# A minibinder for a Suillineae endonuclease/exonuclease/phosphatase domain-containing protein

The starting design is a 92-residue minibinder that sets its strands, loops and third helix against a loop-rich face of the target, an endonuclease/exonuclease/phosphatase domain-containing protein from Suillineae.

Target sequence, possibly a single domain: MPGKDMIDSATLQIGTYNIRHVNTGQCVALKDTNRKSTLIALQDSHFEHLAWVLEKLSGLEDTYNVRSFLQNTFVRMGQSPKAGAELVSGTESCPWIIRPAGFGNIYFISPYFDPSLYWTIAKTRDGTCQARLTDNPKHHVYWQFSKMSA

Starting design: SILSELGDNVRYVLLVRFGDNYYIAYIVRRGDDEFELSDEFEYASDEESARRYVAESGIEPEYLDLSESDDIEDMIEKINEKRREVIRRLRQ

Folding the sequences together gives this model.
């Protein structure tokens, strides 16, 4: 029997979550209700903008679609995967690897097709915090997934 | 809530200030000499809220002040060190 199944307890379960940046305490939300919207990070706010549905991709380890509960759109990259790339919403799905950090409900989030990149937060010129990709794992790349009830 | 699911099994509460945020870790009894850190941490944006959360447990939290740190790996190391210390005490 493969031992792989015996470690699934650390695997992020499917469900609806708040996705919180551990260093700042800010949660990922969509900037607006447009079909293509920027993923921003903000301090606790209204529930509906903070909810994300994780959909596990069959046959892939730790790989999920991340879908806005309110807008029913998927998190995507705004451009080709590279450091500094914006995260945006869109109608087409995009696979993300969400791997346990080995501690509590804390995880790393990477593009499936380039696991050397990670979700982080960057402040824009107007003072808004955005979710973006970084290639530096020493940046603040830890996320708490807090499962939401019913 | 995490506390409502853990119920009477909670034996220790660690209140961690990390930067300007608060994380609450629980050590729970699983058996006579079995204790473990809960799978999820609570989050609070300020100390007052954090202490309201933990007050429902009836257990006075131990406070771990890491407000000057932004190093997650250090936070994890310190929480695990405390977890090992506490579990050793609970088994005595």
């Amino acid at each position: 029997m493969p031992g792989k199944d015996m470690i699934d307890s650390a695997t992020l379960q499917i469900g609806t979550y708040n996705i919180r940046h551990v260093n700042t305490g800010q949660c990922v939300a969509l900037k607006d209700t447009n079909r293509k919207s920027t993923l921003i990070a903000l301090q606790d706010s209204h529930f509906e903008h903070l909810a994300w549905v994780l959909e596990k991709l069959s046959g892939l380890e730790d790989t999920y679609n991340v879908r806005s509960f309110l807008q029913n759109t998927f998190v995507r990259m705004g451009q080709s995967p590279k450091a500094g790339a914006e995260l945006v919403s869109g109608t087409e799905s995009c696979p993300w690897i969400i791997r346990p950090a080995g501690f509590g409900n804390i995880y790393f989030i990477s593009p499936y097709f380039d696991p050397s990149l990670y979700w982080t937060i960057a402040k824009t010129r107007d003072g808004t915090c955005q979710a973006r990709l970084t290639d530096n794992p020493k940046h603040h790349v830890y996320w708490q997934f807090s499962k939401m009830s019913a | 809530s995490i506390l409502s699911e853990l119920g009477d099994n909670v034996r220790y509460v660690l209140l961690v200030r990390f930067g300007d945020n608060y994380y609450i870790a629980y050590i729970v009894r699983r058996g006579d000499d079995e204790f473990e850190l809960s799978d999820e941490f609570e989050y609070a944006s300020d100390e007052e809220s954090a202490r309201r959360y933990v007050a429902e447990s009836g257990i006075e939290p131990e406070y771990l002040d890491l407000s000057e740190s932004d190093d997650i790996e250090d936070m994890i190391e310190k929480i695990n060190e405390k977890r090992r210390e506490v579990i050793r005490r609970l088994r005595q």

Binder Leu37, Phe41, Ile76, Ile79 and Asn80 surround target Phe103, while binder Phe18, Tyr23 and Ile72 cover target Val22. Several hydrogen bonds accompany these two patches. All structures and outcomes here are computed, and none is measured in a lab.

## Y23W, D70Q and I76V

The Y23W, D70Q, I76V mutant is a far poorer predicted binder than the start. In the binder, Tyr23 normally hydrogen-bonds to target Val22's backbone, Asp70 meets target Asn23 and His140, and Ile76 touches target Phe103. Tryptophan lacks tyrosine's hydroxyl, which may matter, but the mutant cannot be placed reliably.

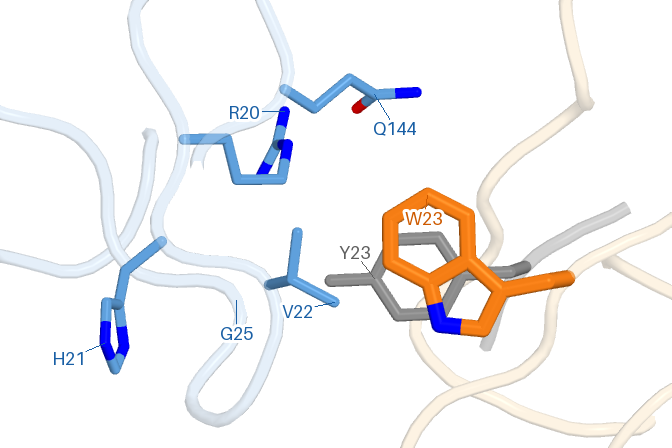
Y23W near target Val22 and Gln144, with the old side chain gray, the new one orange and target residues blue. Each close-up shows one of several predicted models, with close polar atoms joined by dashes; a bond that most other predictions lack is treated as absent in the text.

## E40K and D70G

Together, E40K and D70G are predicted to impair binding severely. These loop mutations reverse a charge beside target Asn105 and remove a side chain beside target His140. Glycine may loosen its loop, though no dependable binding geometry emerges to check this.

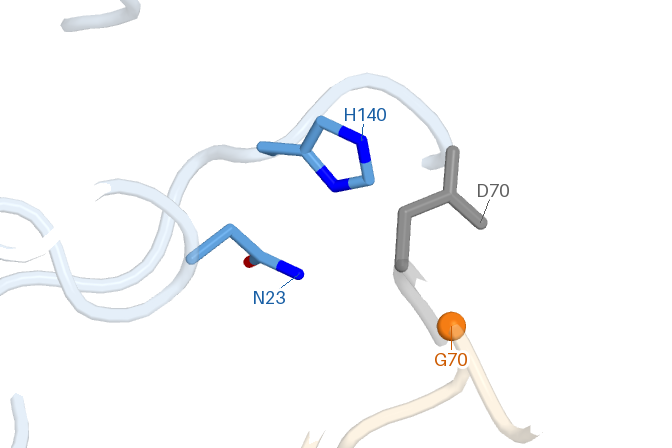
D70G beside target Asn23 and His140.

## N21Y and D70Y

The calculation strongly disfavors N21Y with D70Y. Binder Asn21, on strand 2, originally hydrogen-bonds to target Thr24's backbone. Two bulky rings may fit badly where small polar groups sat, but the mutant's placement is uncertain.

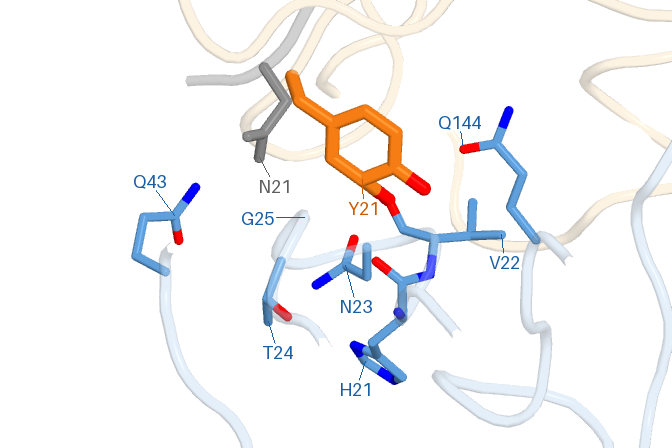
N21Y near target Asn23, Thr24 and Gly25.

## F18Y, E40K and F41Y

Combining F18Y, E40K and F41Y is expected to hurt greatly. Binder Phe18 normally rests on target Val22 and Asn23, and binder Phe41 on target Phe103 and Gly104. Burying hydroxyls there could be costly, although the charge reversal may contribute and the new contacts are unresolved.

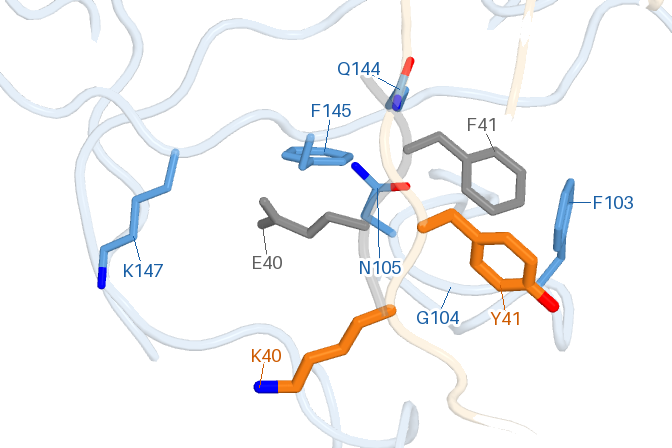
F41Y and E40K near target Phe103, Gly104, Asn105 and Gln144.

## E40A and I72V

The E40A, I72V mutant outperforms the start in silico and becomes the working design. Binder Ala40 only grazes target Asn105, where glutamate made fuller contact. On helix 3, Val72 still meets target Val22 and Tyr142 but no longer Asn23. These reduced contacts do not readily explain the gain.

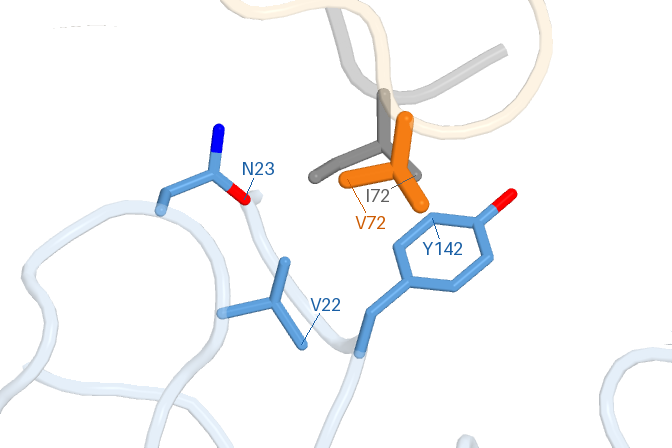
I72V beside target Val22, Asn23 and Tyr142.

## Y23V and L37M

With Y23V and L37M, the mutant badly underperforms the working design in silico. Neither strand position keeps a lasting contact: position 23 leaves target Val22 and Gln144, and position 37 leaves target Phe103. The binder shifts, and its Phe18 also loses target Val22 and Asn23. Valine, short and without a hydroxyl, probably cannot stand in for tyrosine.

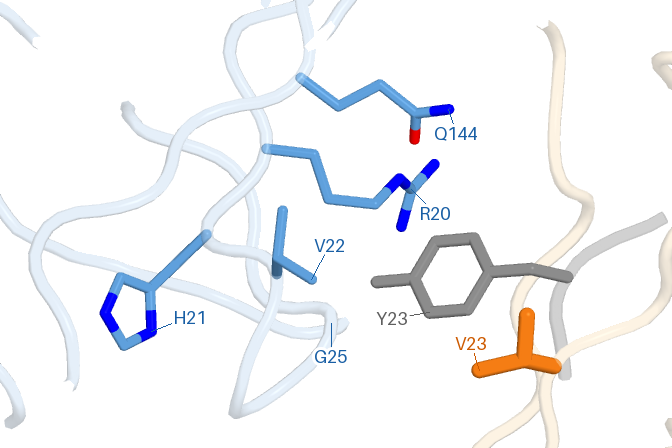
Y23V near target Val22 and Gln144.

## S38Q, D70V and I76M

S38Q, D70V and I76M yield a much poorer predicted binder. Binder Asp70's hydrogen bonds to target Asn23 and His140 disappear, suggesting that valine suits this polar spot poorly. Binder Met76 keeps target Phe103 and also reaches Tyr142, while binder position 38 stays off the interface.

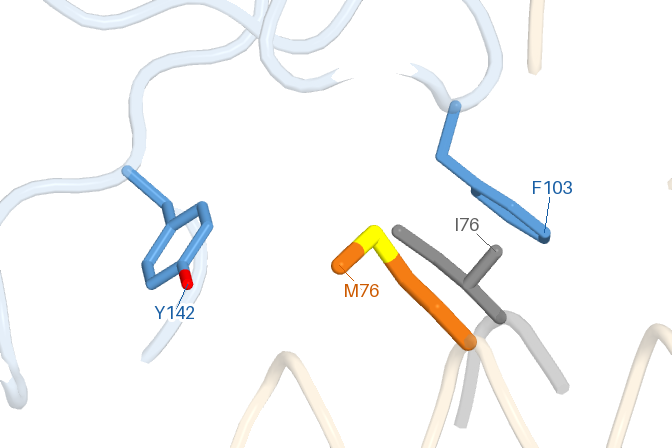
I76M with target Phe103 and Tyr142.

## E73D and I79K

E73D plus I79K is heavily disfavored by the calculation. Binder Asp73, apparently too short, loses glutamate's hydrogen bond to target Tyr142. Binder Lys79 bonds to target Gly102's backbone and still touches Phe103, but the binder moves and its Val72 leaves target Val22.

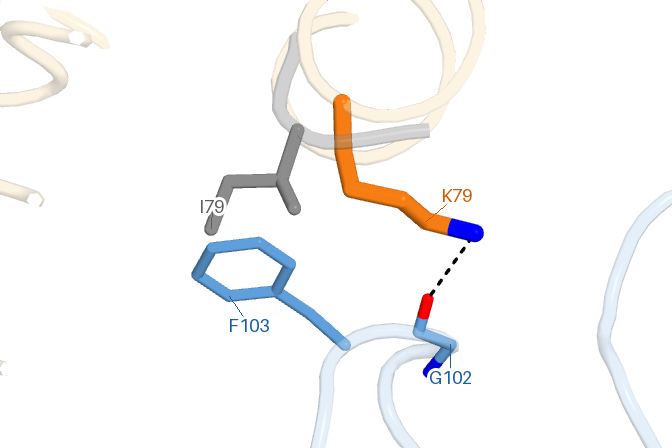
I79K near target Gly102 and Phe103, with the old binder overlaid on the new pose.

## S45R and N80R

S45R and N80R together are predicted to improve binding, and both join the working design. Binder Arg80 trades asparagine's contact with target Phe103 for a hydrogen bond to the Gly102 backbone. Binder Arg45 brushes target Asp44, where serine had no regular partner. Arginine's reach may help, even though binder Asp39 loses its backbone bond to target Asn105.

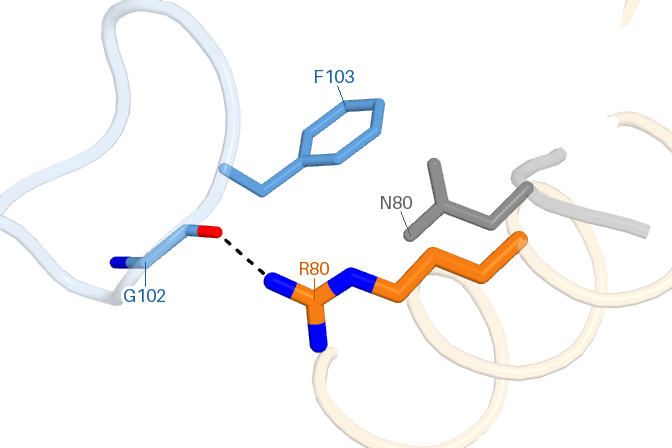
N80R beside target Gly102 and Phe103.

## N9R, D32N and R83I

The calculation favors N9R, D32N and R83I as a set, so all three are carried forward. None of these binder positions, two in loops and one on helix 3, consistently touches the target before or after. Binder Arg80 now also lies against target Phe103, but the contacts otherwise leave the gain unexplained.

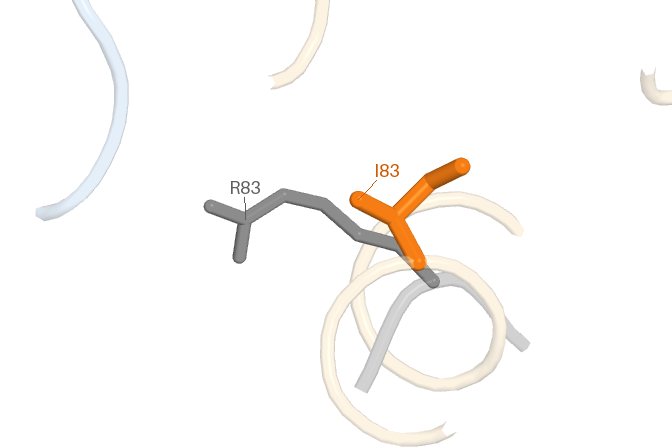
R83I, with no target residue near enough to draw.

## Y43F and V72I

Y43F with V72I is expected to hurt considerably. On strand 4, binder Phe43 still covers target Arg20 and Gly25 but lacks the hydroxyl to bond with target Gln43. Binder Ile72 keeps valine's partners. The binder shifts, separating its Leu37 from target Phe103 and breaking its Asp70 bond to target Asn23. Either mutation could be responsible.

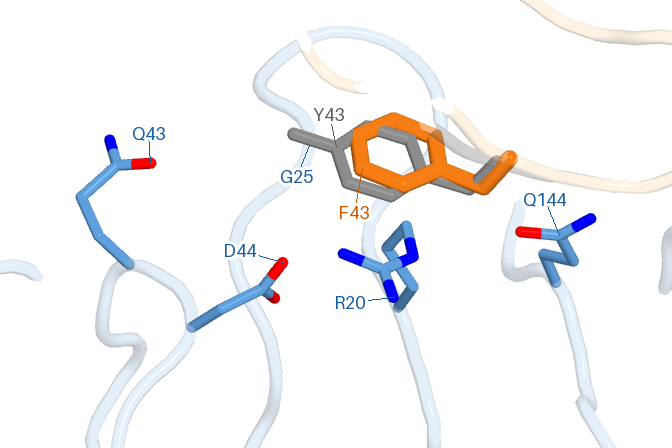
Y43F near target Arg20, Gly25 and Gln43.

## E73T and I79W

The E73T, I79W mutant underperforms by a wide margin in silico. Binder Thr73 loses the hydrogen bond to target Tyr142, while Trp79 stays on target Phe103. A lost anchor or added bulk could explain why the binder moves, giving up its bond to target Gly102 and the contact between its Val72 and target Val22.

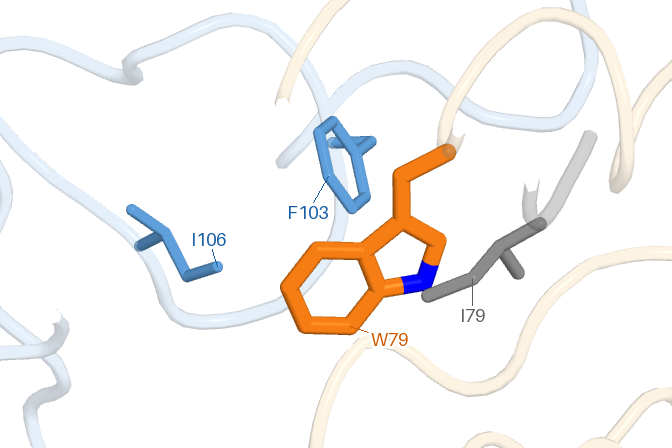
I79W beside target Phe103 and Ile106.

## R45S and V72I

The reversions R45S and V72I are predicted to impair binding sharply. In the working design, Arg45 now hydrogen-bonds to target Gln43's backbone, and serine loses that link. Binder Ile72 keeps target Tyr142 but leaves Val22 as the binder shifts. Both V72I mutants move, hinting that valine fits better, though neither isolates it.

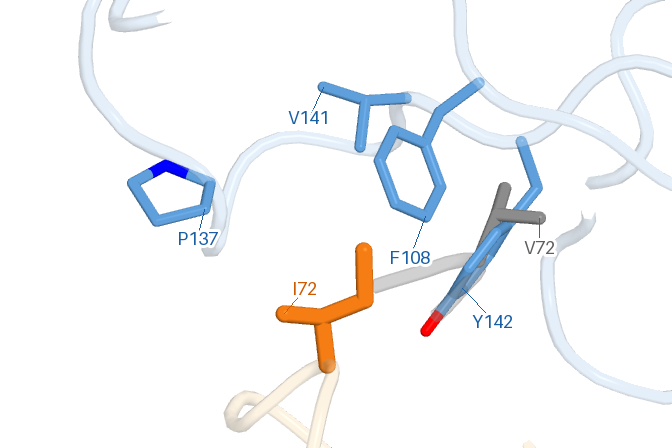
V72I near target Val141 and Tyr142, with the old binder overlaid on the new pose.

## Y23M and F41I

Y23M and F41I make a far poorer predicted binder. Binder Met23 touches target Ile106 instead of Val22 and Gln144, and loses tyrosine's hydrogen bond. Binder Ile41 retains target Phe103 and its own backbone bonds, so position 23 seems the likelier cause.

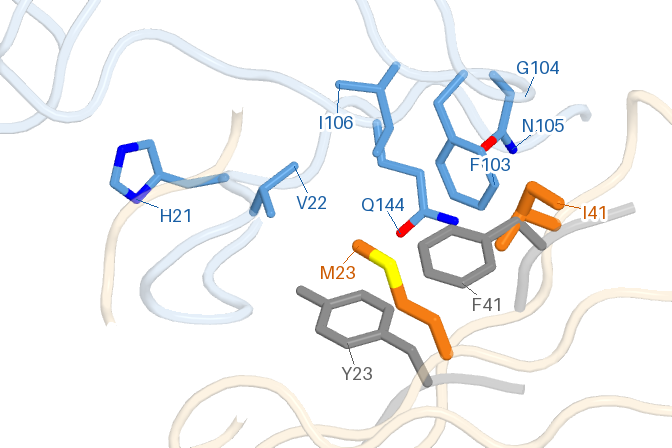
F41I and Y23M among target Val22, Phe103, Ile106 and Gln144.

## F41K and D70T

F41K with D70T is strongly disfavored by the calculation. Binder Lys41 abandons target Phe103, Asn105, Ile106 and Gln144, merely skimming His46 as the binder repositions. Binder Thr70 keeps its backbone bond to target Asn23, which suggests that the main problem is a charge entering a nonpolar patch.

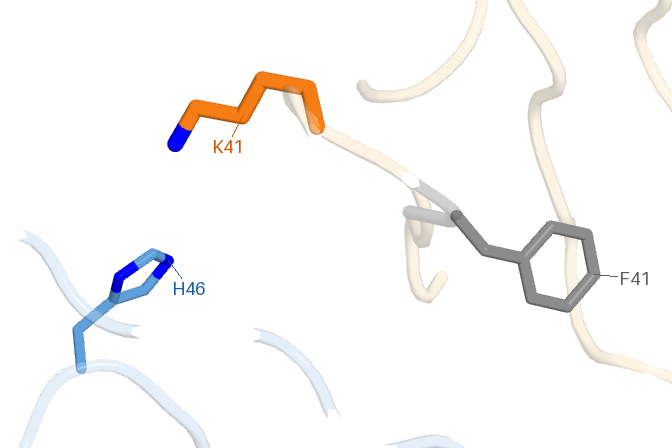
F41K near target His46, with the old binder overlaid on the new pose.

## The resulting design

The best design carries N9R, D32N, E40A, S45R, I72V, N80R and R83I. It is a far better predicted binder than the start, with a confidently modelled interface.

Final sequence: SILSELGDRVRYVLLVRFGDNYYIAYIVRRGNDEFELSDAFEYARDEESARRYVAESGIEPEYLDLSESDDVEDMIEKIREKIREVIRRLRQ

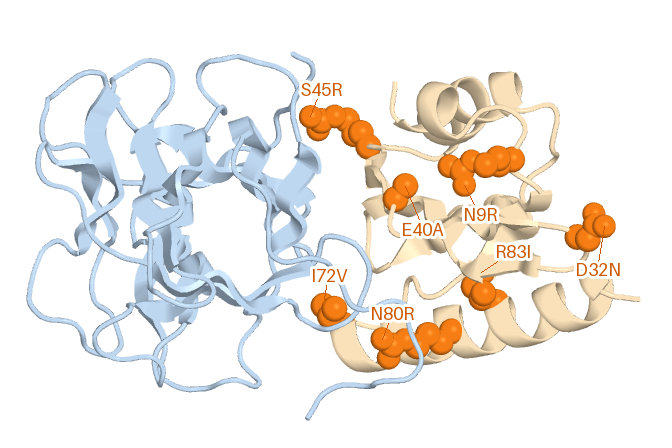
The final complex, with the target pale blue, the binder pale orange and side chains that differ from the start as orange spheres.

## What the target wants

The predictions favor nonpolar cover for two target residues: binder Leu37, Phe41, Ile76 and Ile79 around target Phe103, and binder Phe18, Tyr23 and a compact Val72 around target Val22.

They also favor polar groups with enough reach. Binder Asn21, Tyr23, Arg45 and Arg80 hydrogen-bond to the target's backbone, binder Tyr43 to target Gln43, and binder Glu73 to target Tyr142. The backbones of binder Phe41 and Asp70 add further bonds.

The calculation disfavors mutants that replace binder Tyr23, Phe41 or Asp70, shorten Glu73, strip Tyr43's hydroxyl, or put charge or bulk at position 79. Because every mutant combines mutations, each single-position preference remains an inference.